Mutating a nanobody against a DUF5678 domain-containing protein

Target, a DUF5678 domain-containing protein from Euryarchaeota: MEVEKTFMEDMKWGLDNYKSLQLKFRDLWVAIVNKEVVVAGESIKYVEEKASKLTGKGKEEIPVIFVESGAHVY

Starting nanobody (the binder), numbered sequentially rather than by an antibody scheme: EVQLVESGGGVVQPGGSLRLSCAASGFTVSDHLMYWYRQAAGIERELIASITSRGTTNYVDSVKGRFTISRDNSENTMYLQMNSLRAEDTGLYYCAAYILESGPGREYWGQGTLVTVSS

The two are predicted to dock like this:
Amino acid sequence: MEVEKTFMEDMKWGLDNYKSLQLKFRDLWVAIVNKEVVVAGESIKYVEEKASKLTGKGKEEIPVIFVESGAHVY
Amino acid sequence: EVQLVESGGGVVQPGGSLRLSCAASGFTVSDHLMYWYRQAAGIERELIASITSRGTTNYVDSVKGRFTISRDNSENTMYLQMNSLRAEDTGLYYCAAYILESGPGREYWGQGTLVTVSS
């Protein structure tokens, strides 16, 4: 229950701050823990694994999102 | 131009201490997520510690409680204080950051500084 709530709060933070992330982490996967990026990288597998090892949280507890560099061109 | 220069490596006995420095130029250390990696011979580089722009630090279990990452914004330098060193800590230590300000964005690394823990 607490894990599920924390995951959703961190995911929401990432989405709410997506434009700010685009300025710092263009075309990277970012792992979000306690409402900040703790790992960024080019591979989702690397980012998930490194964030889990660094924070001690399970991979399923850490939202990892891709930060697109471009404008919304769709 | 972005550069990272590590220093402070050396030969030390088990149980000893070293402080590594990562002098940065071309960007501001406190504005970026930064990392320490290490690489033993024949092994992939291992991410061991990070510091966020807000100053939050994280460590892998193998160094937690023994290593401390810090920074000095007036010197634009990140540090890694390594205590209670063990033989398995031997390796080449790199600092790294992902920097967008220098064009398309890329991960920057220093040349590394060698730490040898030997009895």

All structures and binding effects here were computed, not measured, and the predictions may be mistaken.

1. The first round made p.Tyr35Lys/p.Tyr59Met in the binder. Tyr35 in CDR1 had hydrogen-bonded to the backbone of target Ala40, while Tyr59 in CDR2 only grazed target Lys53 and Leu54. The variant's predicted affinity for the target decreased, and the starting design remained the running best. No reliable bound structure emerged. A flexible, charged lysine may have been a poor substitute for a ring holding its hydroxyl against a target strand, but the two mutations were not separated.

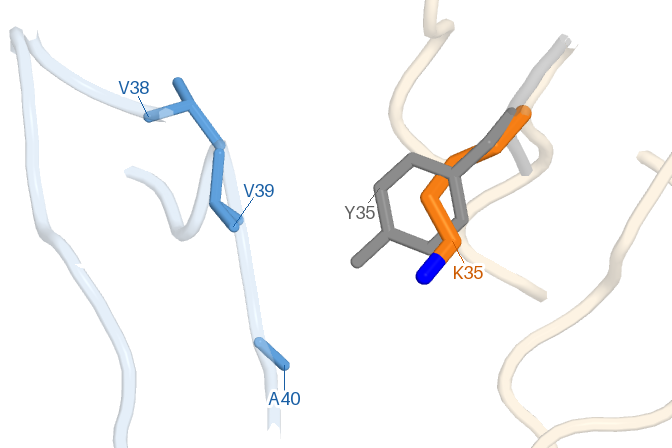
Binder p.Tyr35Lys laid onto the earlier pose, with the old side chain in gray, the new one in orange and target Val38, Val39 and Ala40 in blue. Throughout, dashed lines are the polar contacts of just the one model drawn; the text goes by what most predictions agree on, which may be fewer bonds.

2. The mutation p.Ser53Gln lengthened a CDR2 residue that had brushed target Lys24. The variant's interaction was predicted to keep the strength of the running best, and the mutation was not retained. Glutamine made the same marginal contact, so its extra reach apparently added little here.

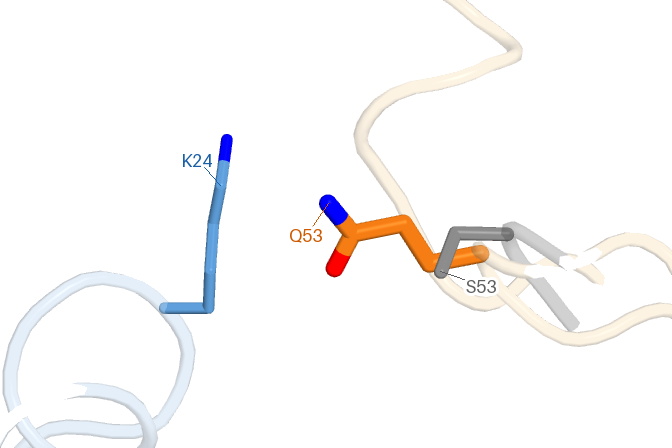
Binder p.Ser53Gln beside target Lys24.

3. In CDR3, p.Pro104Arg replaced a proline that had no lasting contact with the target. Upon this mutation, the complex was predicted to form about as readily, leaving the running best unchanged. The arginine skimmed target Arg26, and binder Tyr98 gained packing against target Ala40 and Gly41 and a hydrogen bond to the Ala40 backbone. Extra contacts in a model need not mean a better design.

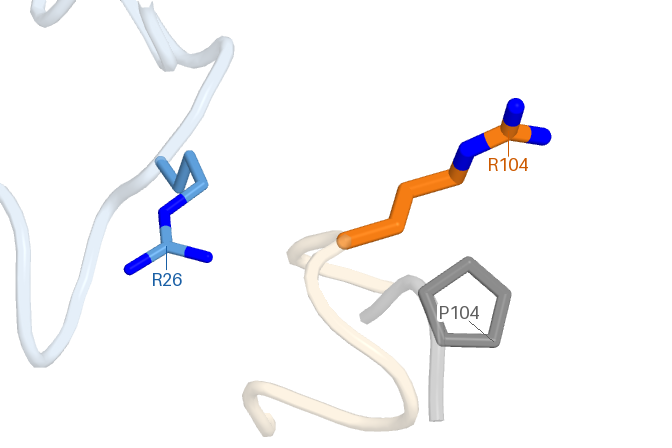
Binder p.Pro104Arg with target Arg26.

4. This round combined p.Ser53Tyr/p.Tyr98Ala. Binder Ser53 had lightly touched target Lys24, while Tyr98 in CDR3 had rested on target Leu28 and hydrogen-bonded to target Glu42. The variant's computed affinity decreased, and it was set aside. Its placement on the target was uncertain. Alanine offers neither a ring for packing nor a hydroxyl for bonding, a plausible cause, although the added bulk at position 53 could also have contributed.

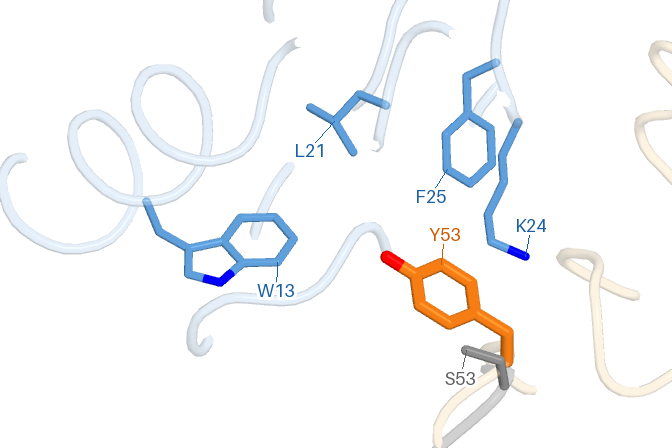
Binder p.Ser53Tyr with target Trp13, Leu21, Lys24 and Phe25.

5. The CDR2 pair p.Thr52Arg/p.Arg54Asn altered two residues that lay against target Glu36. Thr52 had hydrogen-bonded to it, and Arg54 had formed a salt bridge with it while bonding to the backbone of target Lys35. The modelled interaction lost strength against the running best, so neither mutation was kept. There was no dependable pose to inspect. Moving the arginine preserved net charge, which suggests that the geometry around Glu36 mattered beyond simple attraction.

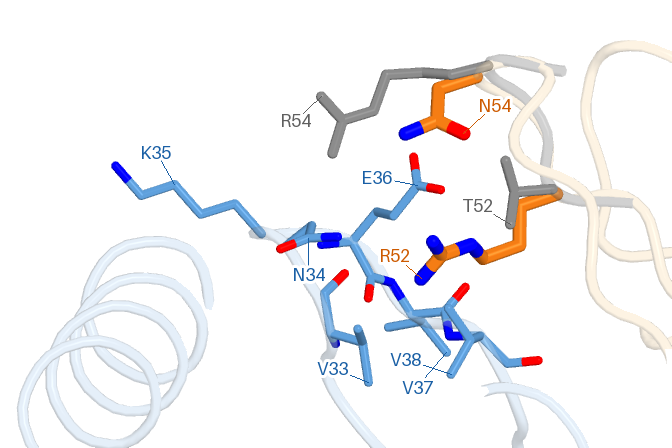
Binder p.Thr52Arg/p.Arg54Asn laid onto the earlier pose, with target Val33 through Val38.

6. With p.Gly105Asn, a side chain was added at a CDR3 position that had made no steady contact. The complex was predicted to form more readily, and the variant became the running best. Asn105 hydrogen-bonded to the backbone of target Arg26 and leaned on target Leu28, while binder Tyr98 gained contact with target Gly41. The short amide probably helped by reaching an available main-chain group in a target loop.

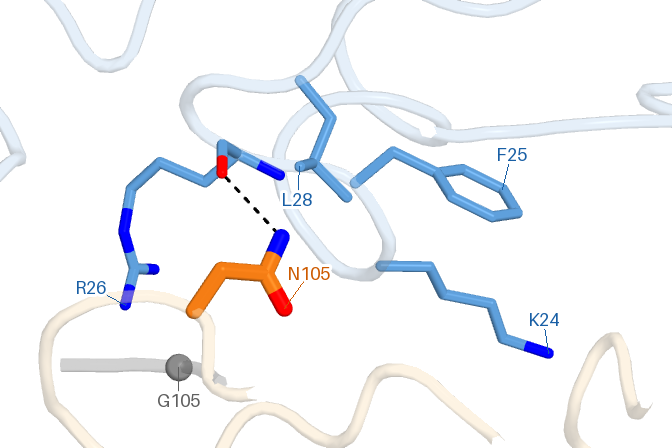
Binder p.Gly105Asn with target Lys24, Phe25, Arg26 and Leu28.

7. The mutation p.Pro104Arg returned, now beside binder Asn105, where the proline had grazed target Arg26. Predicted affinity increased, and the mutation was carried forward. Arg104 itself made no stable contact, but binder Asn105 gained a hydrogen bond to the backbone of target Lys24, and binder Tyr98 packed against and bonded to target Glu42. Binder Leu100 lost its packing on target Lys24, and binder Gly103 its backbone bond to target Arg26. Given round 3, removing proline may have let the loop settle in a way that paid off only with Asn105 present.

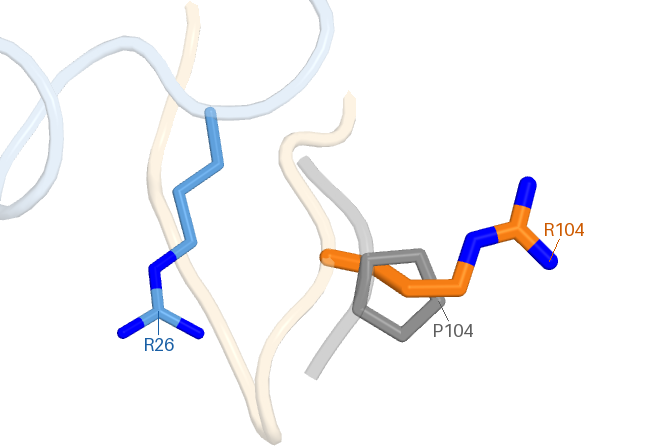
Binder p.Pro104Arg shown with target Arg26.

8. Next came p.His32Gln/p.Leu100Asp. His32 in CDR1 had no regular partner, and Leu100 in CDR3 by now only skimmed target Gln22, Leu23, Lys24 and Arg26. The interaction was predicted to gain strength over the running best, and both mutations were adopted. Asp100 formed a salt bridge with target Arg26, whereas Gln32 found no steady contact. Binder Arg54 gained a bond to the backbone of target Asn34, while binder Leu33 and Asn105 lost packing on target Val37 and Phe25, respectively. Trading a loosely placed hydrophobic group for a complementary charge was the likeliest benefit, though it was not tested alone.

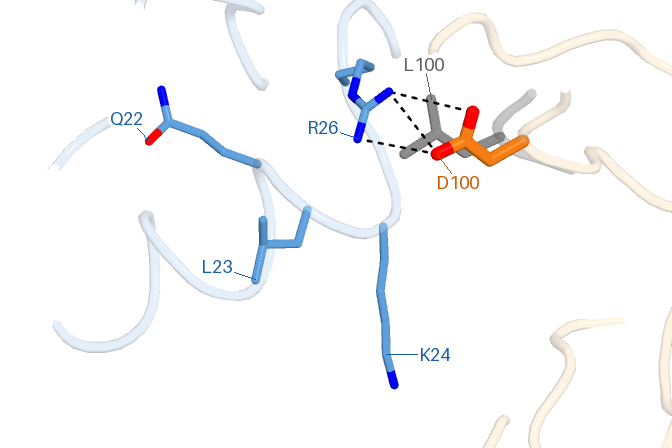
Binder p.Leu100Asp with target Gln22, Leu23, Lys24 and Arg26.

9. The pair p.Ser53Gln/p.Gly103Arg enlarged two small binder residues. Ser53 had made faint contact with target Lys24, and Gly103 in CDR3 with target Arg26. Upon these mutations, the complex was expected to form more readily, giving a new running best. Gln53 settled against target Phe25, and Arg103 lay along target Arg26 and hydrogen-bonded to it through its own backbone. Binder Arg54 gave up its bond to target Asn34. The added contacts seemingly outweighed the cost of neighbouring positive charges. Gln53 had been neutral in round 2, but in a different background, so the credit could not be assigned.

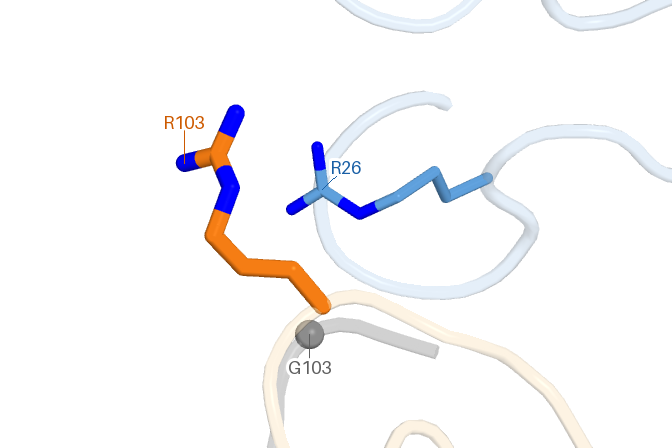
Binder p.Gly103Arg beside target Arg26.

10. This round tested p.Gln32Arg/p.Arg103Ile. In the running best, binder Gln32 had come to hydrogen-bond to target Lys24, and binder Arg103 packed against and bonded to target Arg26. The variant's predicted affinity decreased sharply, and it was dropped. Arg32 put a positive charge near target Lys24, while Ile103 kept the backbone bond but not the packing. Binder Gln53 left target Phe25, and binder Tyr98 lost its bond to target Glu42. Repulsion and lost contacts probably combined, and new backbone bonds from binder Glu101 and Ser102 to target Arg26 did not compensate.

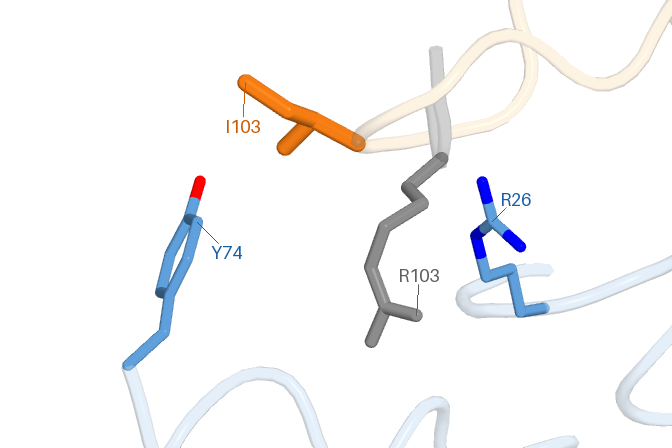
Binder p.Arg103Ile with target Arg26 and Tyr74.

11. The mutations p.Arg103Glu/p.Arg104Asp reversed two CDR3 charges. Arg103 had held target Arg26 through packing and a backbone bond, while Arg104 merely brushed it. The computed interaction lost much of its strength against the running best, which stayed in place. Glu103 scarcely reached Arg26, and Asp104 had no steady partner. Binder Asp100 gained contact with target Lys24, but binder Tyr98 disengaged from target Glu42 and binder Thr56 stopped packing on target Glu36. Acids near an arginine can look attractive on paper, yet these may have rearranged a loop that already carried Asp100 and Glu101.

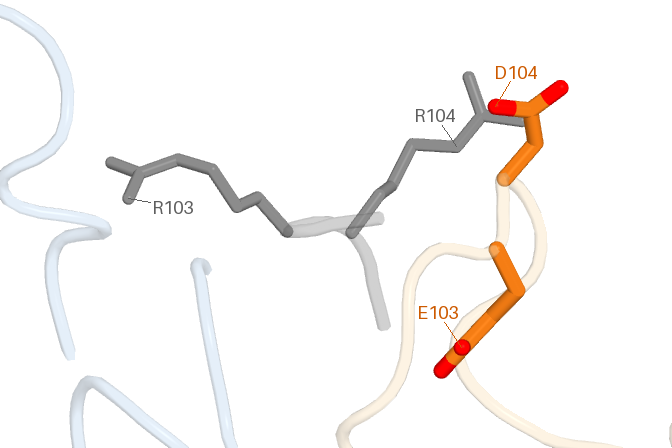
Binder p.Arg103Glu/p.Arg104Asp, with the old binder laid onto the new pose and no target residue close enough to draw.

12. The mutation p.Arg103Lys exchanged the binder arginine lying along target Arg26 for another long, basic residue. The complex was predicted to form as readily, and Arg103 was retained. Lysine preserved both the backbone hydrogen bond and the packing, without the close approach of like charges. This suggested that a long side chain able to lie against Arg26 mattered more than arginine's particular tip.

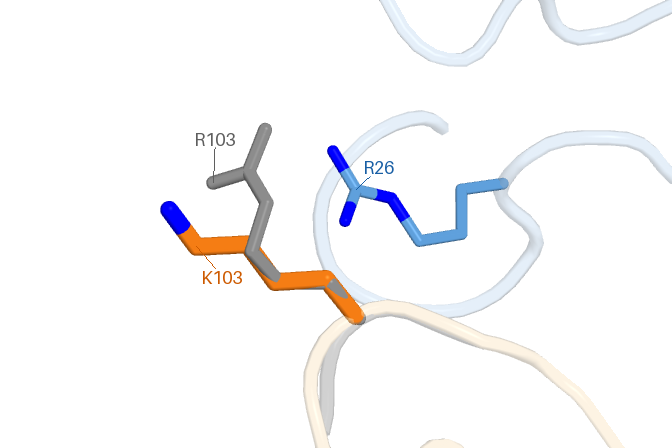
Binder p.Arg103Lys beside target Arg26.

13. In CDR1, p.Tyr35Pro replaced the tyrosine that hydrogen-bonded to the backbone of target Ala40. Modelled affinity decreased greatly, and the mutation was rejected. The variant could not be placed with confidence. Proline cannot supply that side-chain bond, and its lack of a backbone NH may also have disturbed the nanobody's own strand.

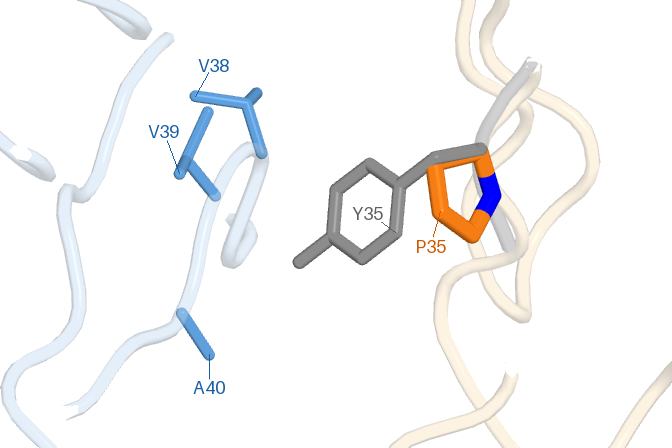
Binder p.Tyr35Pro laid onto the earlier pose, with target Val38, Val39 and Ala40.

14. The mutation p.Ser50Ala removed a hydroxyl from a CDR2 residue in slight contact with target Val38 and Leu54. The interaction was expected to keep the strength of the running best, and serine stayed. Alanine touched the same residues just as lightly, so the hydroxyl appeared to contribute little.

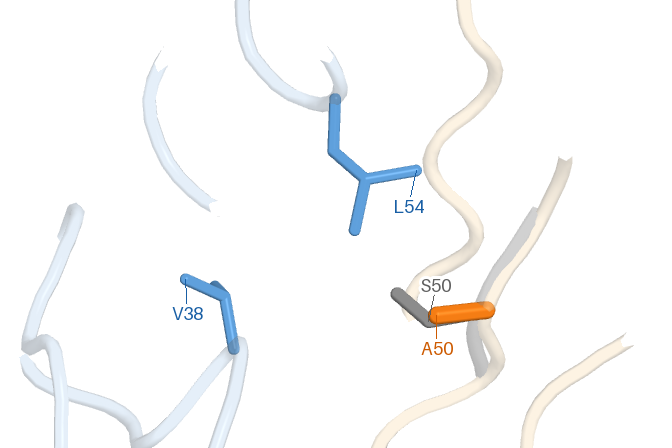
Binder p.Ser50Ala with target Val38 and Leu54.

15. With p.Asp100Arg, the charge was reversed at the CDR3 residue that formed a salt bridge with target Arg26. The complex was predicted to form far less readily, so aspartate was kept. No trustworthy pose resulted. Arginine presumably turned attraction into repulsion near target Arg26 and Lys24, even though a positive charge was accepted at nearby binder position 103.

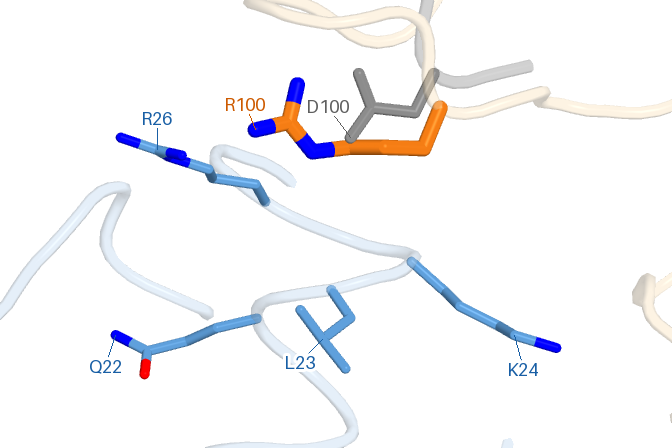
Binder p.Asp100Arg with target Gln22, Leu23, Lys24 and Arg26.

16. This round paired p.Arg54His/p.Tyr98Thr. Binder Arg54 had bonded to the backbone of target Lys35 and rested on target Glu36. Binder Tyr98 had covered target Leu28, Ala40, Gly41 and Glu42, hydrogen-bonding to the last. Predicted affinity decreased, and the pair was discarded. His54 packed against and bonded to Glu36, but Thr98 touched only target Phe25. Binder Arg106 picked up contacts with target Arg26 and Leu28, while binder Thr56 and Arg103 lost their packing. Losing the broad tyrosine ring was the likelier cause, although His54 could not be cleared.

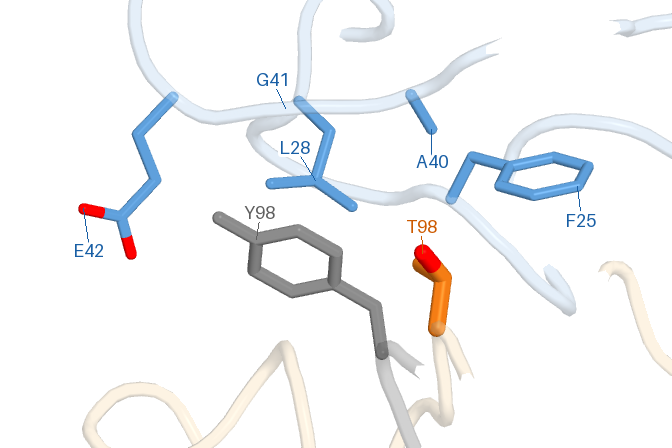
Binder p.Tyr98Thr with target Phe25, Leu28, Ala40, Gly41 and Glu42.

17. The single mutation p.Tyr98Arg changed the same CDR3 tyrosine, which spanned target Leu28 and Ala40 through Glu42. The computed interaction lost a great deal of strength against the running best, and tyrosine remained. The model offered no convincing bound arrangement. Arginine could in principle have paired with Glu42, so the site probably needed aromatic packing more than an opposite charge.

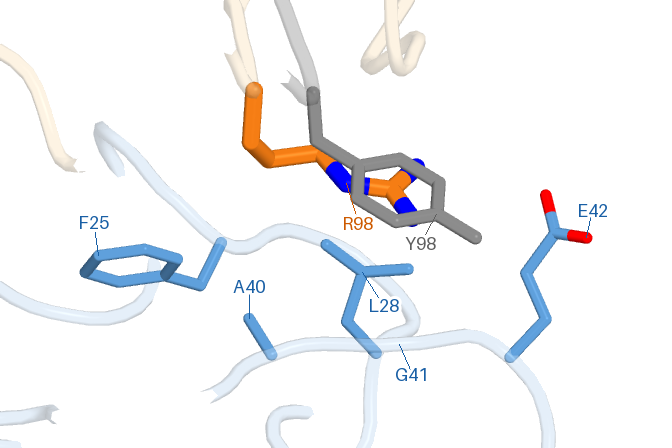
Binder p.Tyr98Arg with target Phe25, Leu28, Ala40, Gly41 and Glu42.

18. The pair p.Leu33Trp/p.Asn105Phe introduced two aromatic rings. Leu33 in CDR1 had nestled against target Phe25, Val38 and Val39, while binder Asn105 had bonded to the backbones of target Lys24 and Arg26 and touched target Leu28. Upon these mutations, the complex was predicted to form much less readily, and neither was kept. The new contacts could not be established. Tryptophan may have overfilled the hydrophobic patch, and phenylalanine could not make the amide's hydrogen bonds; either might explain the loss.

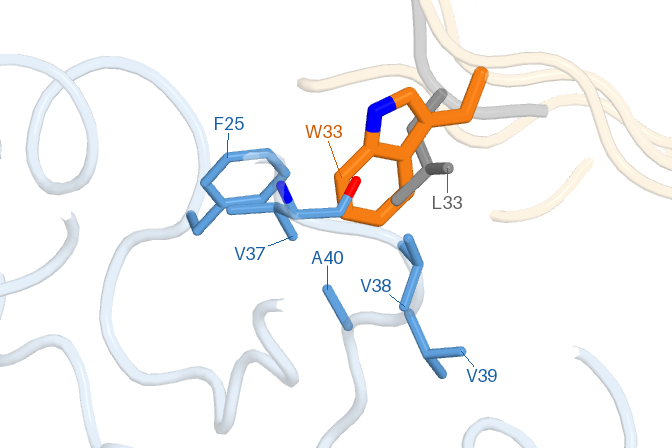
Binder p.Leu33Trp with target Phe25 and Val37 through Ala40.

The best design overall came from round 9 and carried p.His32Gln/p.Ser53Gln/p.Leu100Asp/p.Gly103Arg/p.Pro104Arg/p.Gly105Asn. It was predicted to bind far better than the starting nanobody, with a confidently modelled interface.

Final sequence: EVQLVESGGGVVQPGGSLRLSCAASGFTVSDQLMYWYRQAAGIERELIASITQRGTTNYVDSVKGRFTISRDNSENTMYLQMNSLRAEDTGLYYCAAYIDESRRNREYWGQGTLVTVSS

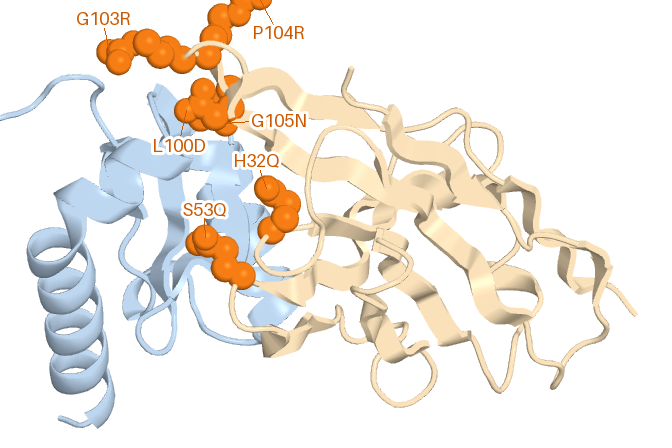
The whole final complex, with the target in pale blue, the binder in pale orange and the side chains that differ from the start as orange spheres.

Against this target, the predictions favored keeping the binder's original core: Leu33 on target Phe25, Val38 and Val39, Tyr35 bonded to the backbone of target Ala40, and Tyr98 reaching from target Leu28 to Glu42. Binder Thr52, Arg54 and Thr56 supplied polar groups around target Glu36. Binder Leu47, Asn58 and Val60, which were never varied, covered the target helix bearing Lys50, Lys53 and Leu54.

The predicted gains gathered around target Lys24, Phe25 and Arg26. There the models favored a binder with an acid at 100, a long arginine or lysine at 103, and a small amide at 105 to bond with the target backbone, plus arginine in place of proline at 104 once that amide was present. Binder Gln32 and Gln53 added contacts of unproven individual value. The predictions argued against replacing Tyr35 or Tyr98 and against a positive charge at 100. On the weaker evidence of paired mutations, they also disfavored shifting the CDR2 arginine from 54 to 52, arginine at 32 with isoleucine at 103, acids at 103 and 104, and large aromatics at 33 and 105.